# Varying a minibinder against a LuxR family regulator

The target was a LuxR family transcriptional regulator from the Terrabacteria group, possibly a single domain of it. Its site centred on a helix with exposed phenylalanine and methionine side chains, flanked by more polar loops.

Target sequence: MKSQMSRINKEHRAELQQAYKELKKRAAVYQIRNTMNGKLFIDSTLNLKTLNGEKFMLNMGTHNNRSLQQEWKEFGEDAFVFEVLEELKKPENEYVDIKDELKKLKDKWLGQVQPYGEKGYN

Starting binder, 75 residues: SPPLSRDEKAARYVEETADDLIAEGHPEAGEIFRESFKTGDAEAMKEYMERNPPDISERMIEAIRRAYRIMEEED

Predicted structure:
């Protein structure tokens, strides 16, 4: 009884830990908005926690998008907001190509918003 | 035991990179790199990069980028 209950508790904790890790992985299309001029940058991520990395790179001055990087430096971090546009729906099965589905979702938002030229940084 | 999560793999990579920098004779770079990832605050790393040769700075930049790539990518 005691040994079996201890084993069951360990298996339950492992299941909770795995579910928690999976809940933290959220694929999404997001935007970075310059609140001073309304310009937008749209991108996607397989893991929303990586938005912290996006912010880190902008603060270091090493972001790959030159125009976004320039205005981040000019206006400062506080001028910008990060907004989730749409989370990717959980796939129906293991054969769904998550990266392709995320690309399609990003392309949809790019087409709707058109964050180019004076409208944004894409 | 369960396999490491991507977050745990990224944290391990950061610690190994910091340890390597220290062992290679760059203790300030190693400590700043480790702390910057933990806090998410880029200011100390940015100041280090302004004061020091670009080769160590480029390595630290690529290592941070890789740590976040580990957190995002599938195995």
């Amino acid at each position: 009884m005691k040994s079996q209950m201890s084993r069951i508790n360990k298996e339950h904790r492992a299941e909770l830990q795995q579910a928690y890790k999976e809940l933290k992985k959220r694929a999404a299309v997001y935007q970075i908005r310059n609140t001073m001029n309304g310009k937008l940058f749209i991108d996607s991520t397989l893991n929303l926690k990586t938005l912290n990395g996006e912010k880190f790179m902008l603060n270091m001055g090493t972001h790959n998008n030159r125009s976004l990087q320039q205005e981040w430096k000019e206006f400062g971090e506080d001028a910008f907001v990060f907004e989730v546009l749409e989370e990717l729906k959980k796939p129906e099965n293991e054969y769904v190509d998550i990266k392709d589905e995320l690309k399609k979702l990003k392309d949809k938002w790019l087409g709707q918003v058109q964050p180019y030229g004076e409208k944004g940084y894409n | 035991s369960p396999p490491l999560s991507r977050d745990e793999k990224a944290a391990r990579y950061v610690e190994e990179t910091a340890d390597d920098l220290i062992a290679e004779g760059h203790p300030e770079a190693g400590e700043i790199f480790r702390e910057s990832f933990k806090t998410g605050d880029a200011e100390a790393m940015k100041e280090y990069m302004e004061r020091n040769p670009p080769d160590i700075s480029e390595r630290m930049i690529e290592a941070i980028r890789r740590a976040y790539r580990i957190m995002e990518e599938e195995d």

Binder helices 2, 3 and 4 surrounded target F56, M57 and M60, while the end of helix 4 reached target T45, L46 and N47. All structures and binding outcomes here were predicted in silico, not measured. Each variant was built on, and compared with, the best design so far, called the parent sequence. Residues belong to the binder unless marked as the target's.

## The termini and helix 4

The first variant was S5→Q/K46→Q/E74→D. S5, in the N-terminal loop, rested against target K21. K46 in helix 3 grazed target N59 and M60, and E74 in the tail brushed target K99. The variant was predicted to bind far worse. No reliable pose emerged, and no single change could be blamed.

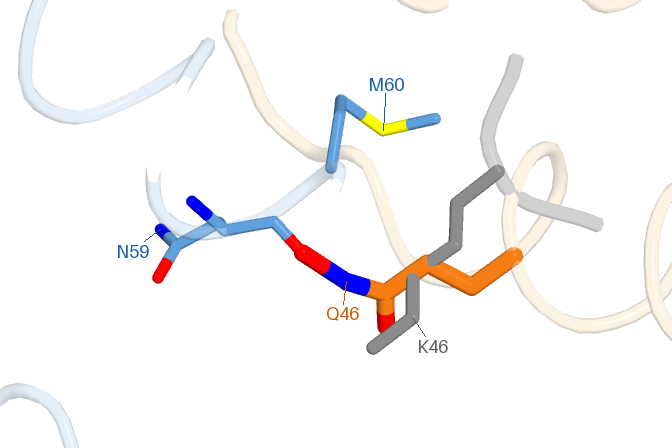
K46→Q near target N59 and M60, with the old side chain gray, the new one orange and target residues blue. Dashes in these pictures mark polar contacts in a single prediction; the text goes by what most predictions agree on, which may be fewer bonds.

S5→W alone replaced the serine beside target K21 with the largest side chain. It was predicted to be strongly deleterious. The binder had no dependable placement, perhaps because this edge lacked room for an indole ring.

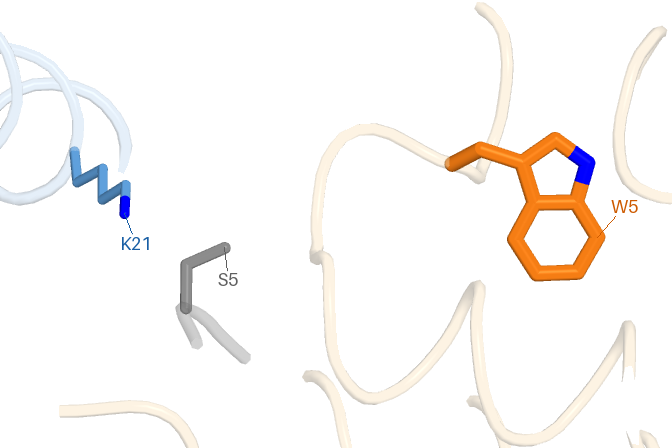
S5→W beside target K21, overlaid on the earlier pose.

D7→W/Y68→L/E74→Q altered the helix 1 salt bridge to target K49, the helix 4 tyrosine lying over target T50, N52 and G53, and the tail's light contact with target K99. This was expected to be a much weaker binder. Its pose was unresolved. Glycine leaves a flat surface that suits an aromatic ring, so losing Y68 may have contributed, though it was not tested alone.

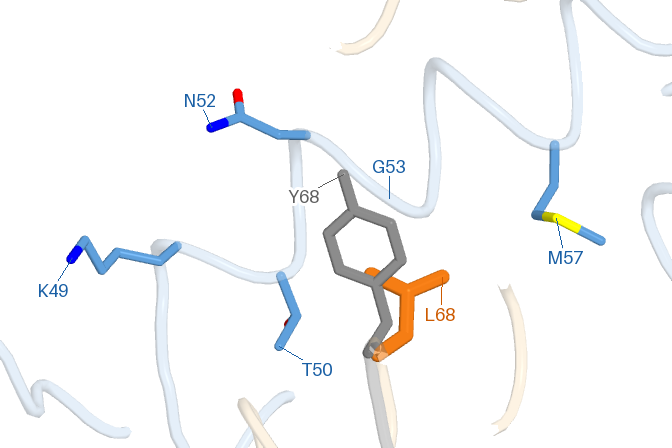
Y68→L near target T50, N52 and G53, overlaid on the earlier pose.

I61→M changed a helix 4 residue that sat against target M60 and T62. Predicted binding was far weaker, with no convincing complex. A compact, β-branched side chain probably fitted here better than a long, flexible one.

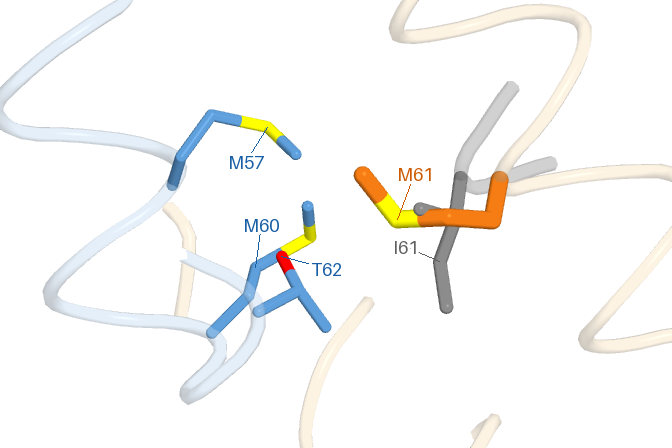
I61→M with target M57, M60 and T62, overlaid on the earlier pose.

Next came S36→L/R65→V/E74→D. S36 in helix 2 met target F56, R65 in helix 4 lay along target M57, and E74 skimmed target K99. The combination was predicted to be highly deleterious and gave no settled pose. Crowding of target F56 or lost cover over target M57 could each have contributed.

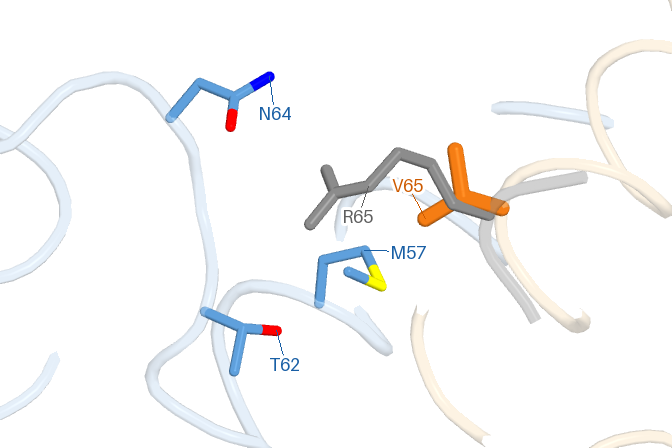
R65→V near target M57, T62 and N64, overlaid on the earlier pose.

## Charged side chains around the rim

D7→N removed the charge that paired with target K49 while keeping nearly the same shape. The variant was predicted to bind much more weakly. N7 made no lasting contact and the binder shifted: M71 lost target N47 and K49, and E72 leaned on target T50 instead of T45. The salt bridge apparently helped hold this end in register.

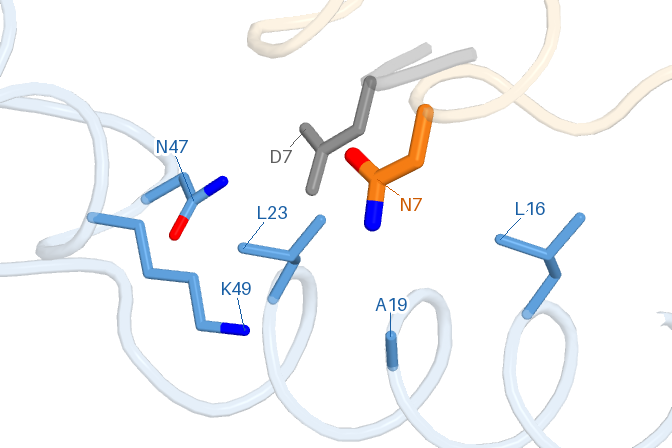
D7→N with nearby target residues, including N47 and K49.

R65→F put an aromatic ring where arginine had lain against target M57. A far weaker binder was expected, and no trustworthy pose was found. Hydrophobicity alone seemed insufficient at a position where arginine offered both a flexible aliphatic stem and a polar tip.

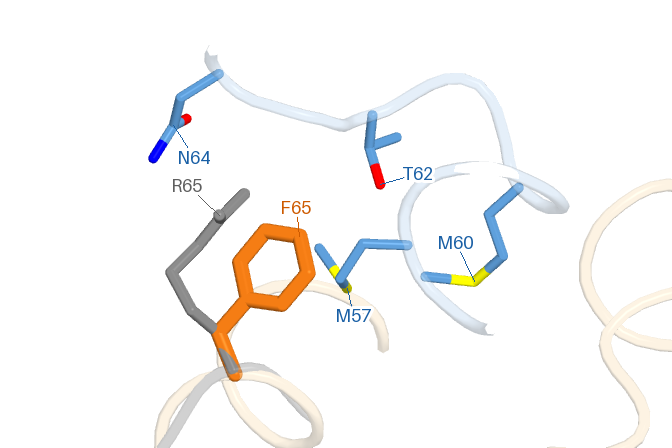
R65→F among target M57, M60, T62 and N64, overlaid on the earlier pose.

S5→G/R6→H/E74→K changed the serine on target K21 and two residues in glancing contact, R6 in helix 1 with target K25 and E74 with target K99. It was predicted to bind worse. H6 lay against target E22 and formed a backbone hydrogen bond to it, while G5 only grazed target Q18 and E22, and K74 target L46. The new bond evidently did not offset the costs, which may have included a floppier N-terminus.

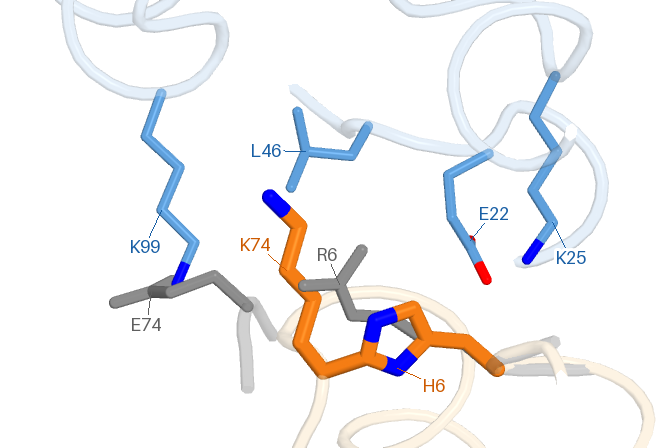
R6→H and E74→K with target E22, K25, L46 and K99, the old binder overlaid on the new pose.

S5→T/E72→D/E74→A again varied the residues by target K21 and K99. It also shortened E72 in helix 4, which touched target T45 and L46 and hydrogen-bonded to both, the latter at its backbone. The set was predicted to be deleterious. T5 had no steady partner, D72 kept both hydrogen bonds but lost the packing against target L46, and A74 brushed target L46 and K99. The three effects could not be separated.

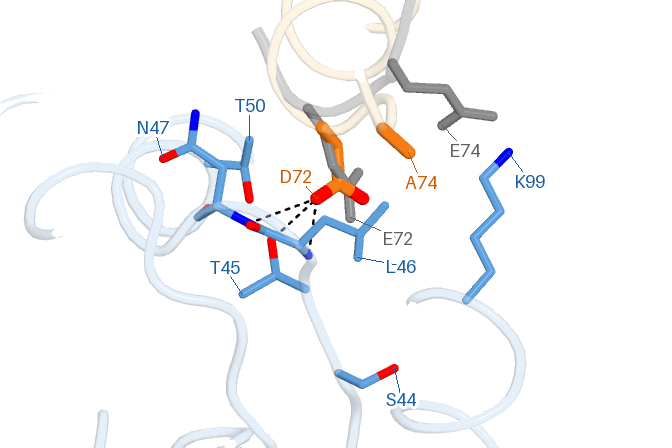
E72→D and E74→A near target T45, L46, N47 and K99.

R6→Q/D7→S/M49→L replaced the faint contact with target K25, the salt bridge to target K49 and a helix 3 methionine on target M60. Weaker binding was predicted. L49 still met target M60, but Q6 and S7 held nothing steadily. In the shifted pose, target F56 lost S36 and M45 and gained Y68, I64 reached target M60, and the backbone bond to target N47 passed from M71 to E72. Loss of the aspartate was a plausible cause, given D7→N.

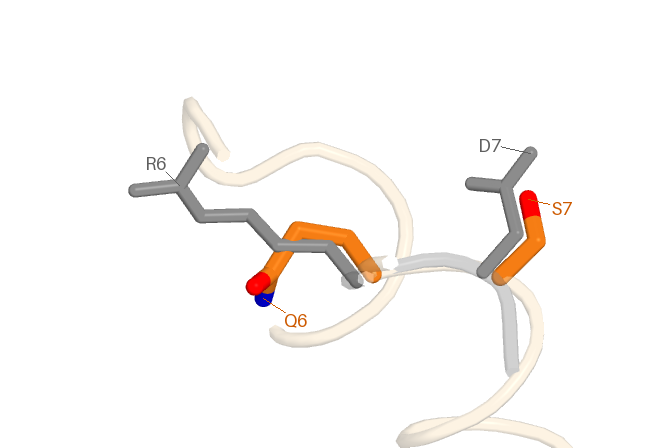
D7→S and R6→Q, the old binder overlaid on the new pose, with no target residue near enough to draw.

## Around target F56

In E8→D/A42→M/I64→L, the original E8 in helix 1 had no regular partner, A42 in helix 3 nestled against target F56, N59 and M60, and I64 in helix 4 met target F56 and M57. The variant was predicted to bind far worse and could not be placed reliably. Methionine may have overfilled the alanine's space, although that change was not isolated.

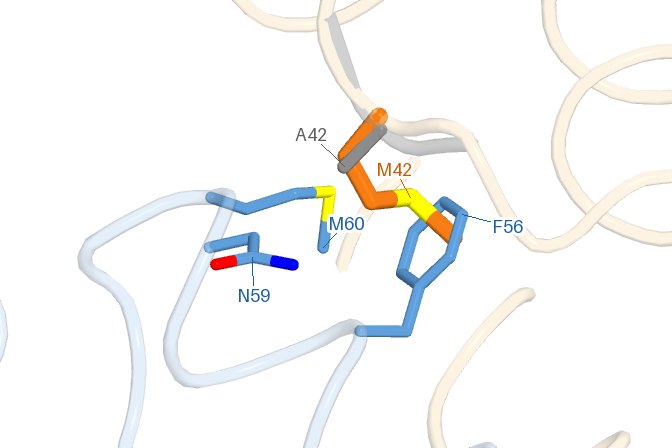
A42→M against target F56, N59 and M60, overlaid on the earlier pose.

R6→Q/G40→E/I64→M changed the arginine near target K25, a loop glycine that grazed target F56, and the isoleucine on target F56 and M57. It was predicted to bind far more tightly and became the parent sequence. E40 lay against target N52 and hydrogen-bonded to it, M64 kept both hydrophobic partners, and Q6 had no stable contact. The added polar bond, a more adaptable fit by methionine, or both could have explained the gain.

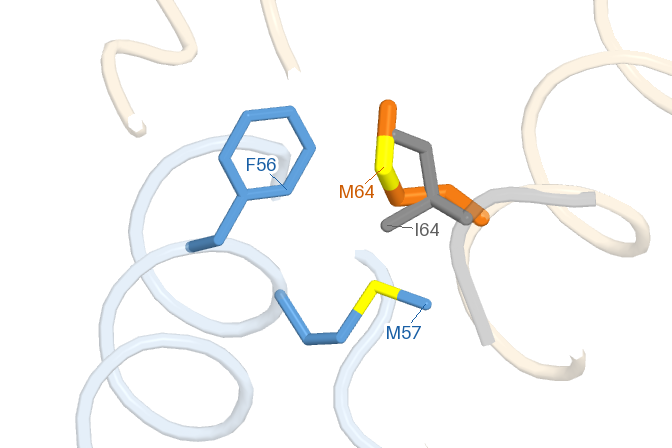
I64→M against target F56 and M57.

E40→L/A42→W/M64→I replaced the glutamate bonded to target N52, enlarged the alanine on target F56 and N59, and restored isoleucine at target F56 and M57. These changes were predicted to be severely deleterious, leaving no credible pose. A second bulky residue at position 42 again suggested crowding, but the other two changes confounded that reading.

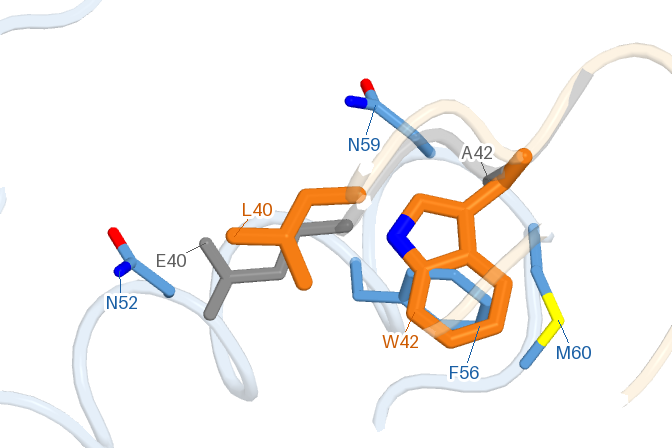
A42→W and E40→L with target N52, F56, N59 and M60, overlaid on the earlier pose.

## The target strand and the central patch

E72→D, this time alone, shortened the glutamate that hydrogen-bonded to target T45 and rested on target T45 and L46. The variant was expected to be a stronger binder and became the parent sequence. D72 kept its hold on target T45 and added a bond to the backbone of target L46, while the backbone of E73 bonded to target K25. The shorter acid probably suited the spacing here. The earlier loss with D72 may therefore have reflected its companion changes or the different parent sequence.

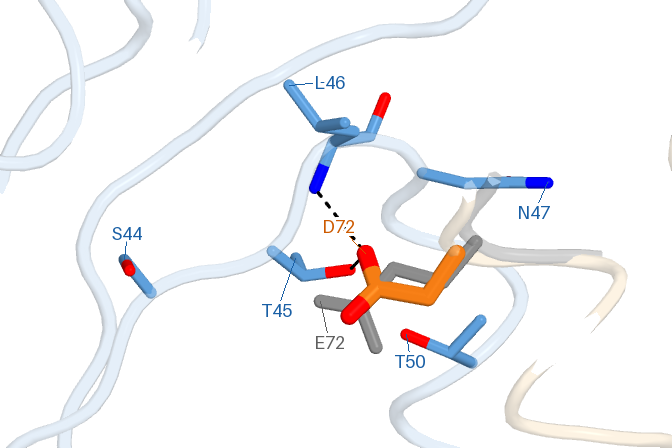
E72→D beside target S44, T45, L46, N47 and T50.

I61→V trimmed one carbon from the residue touching target T62. It was predicted to be about neutral and was not retained. Valine kept that contact, which, set against the methionine result, suggested a preference for compact β-branched side chains.

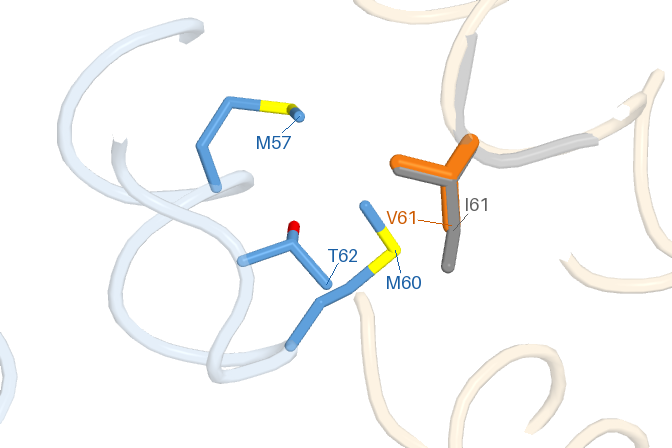
I61→V near target M57, M60 and T62.

S36→N enlarged the serine against target F56. Much worse binding was predicted. N36 still met the ring and I61 gained target M60, but A42 lost target N59, and R65 lost a hydrogen bond it had been making to target N64. The larger amide may have nudged neighbouring helices out of place.

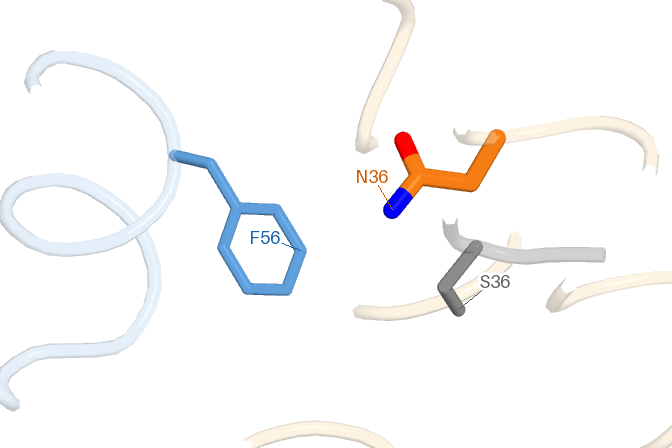
S36→N against target F56.

E73→Q neutralised a tail residue whose backbone bonded to target K25. The variant was predicted to bind about equally well, and the parent sequence stood. Q73 lost that bond and only brushed target L46, so neither the bond nor the charge seemed to matter much.

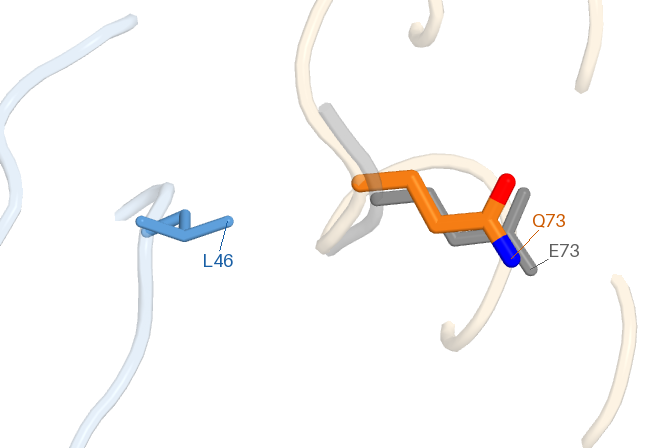
E73→Q near target L46.

D72→L put a similarly shaped hydrocarbon in place of the aspartate bonded to target T45 and the backbone of target L46. It was predicted to bind far more weakly. L72 turned to target T50, D7 and M71 lost hydrogen bonds to target N47, and Y68 left target N52 for F56, while E74 gained target L46. The aspartate's bonds probably anchored the surrounding polar network.

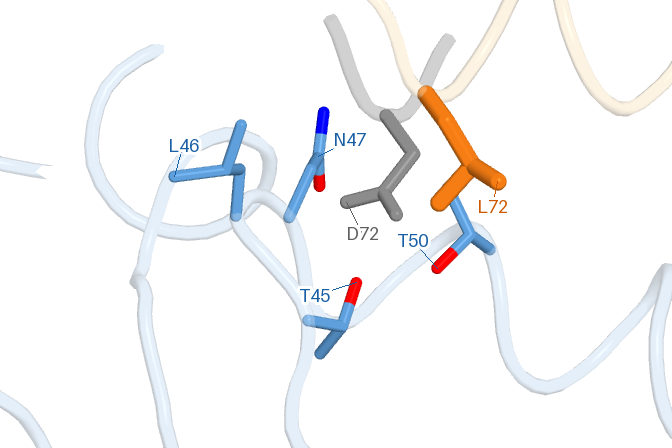
D72→L with target T45, L46, N47 and T50.

## The whole interface

The best design carried R6→Q/G40→E/I64→M/E72→D. It was predicted to bind far better than the starting binder, with a confidently modelled interface.

Final sequence: SPPLSQDEKAARYVEETADDLIAEGHPEAGEIFRESFKTEDAEAMKEYMERNPPDISERMIEAMRRAYRIMDEED

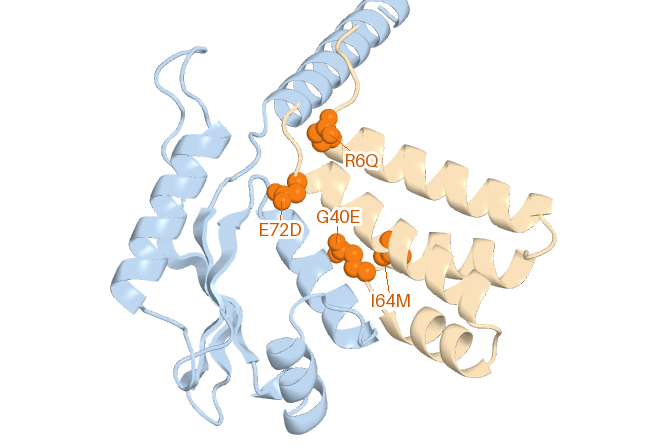
The final complex, with the target pale blue, the binder pale orange and side chains that differ from the start as orange spheres.

The predictions favored a close fit around target F56, M57 and M60, with small residues at 36 and 42 and methionines at 45, 49 and 64, though of these only position 36 was varied alone. Beside that patch they favored isoleucine or valine at 61 against target T62, and arginine at 65, covering target M57 while bonding to target T62 and N64.

On the polar side they favored aspartate at 7 for target K49 and N47, and aspartate at 72 for target T45 and L46, with the M71 backbone bonded to target N47. E40 at target N52 and Y68 over target G53 had support only from combined changes, while position 73 tolerated losing its charge. The predictions argued against removing the acids at 7 and 72, adding bulk at 5, 36 and probably 42, and placing methionine at 61 or phenylalanine at 65.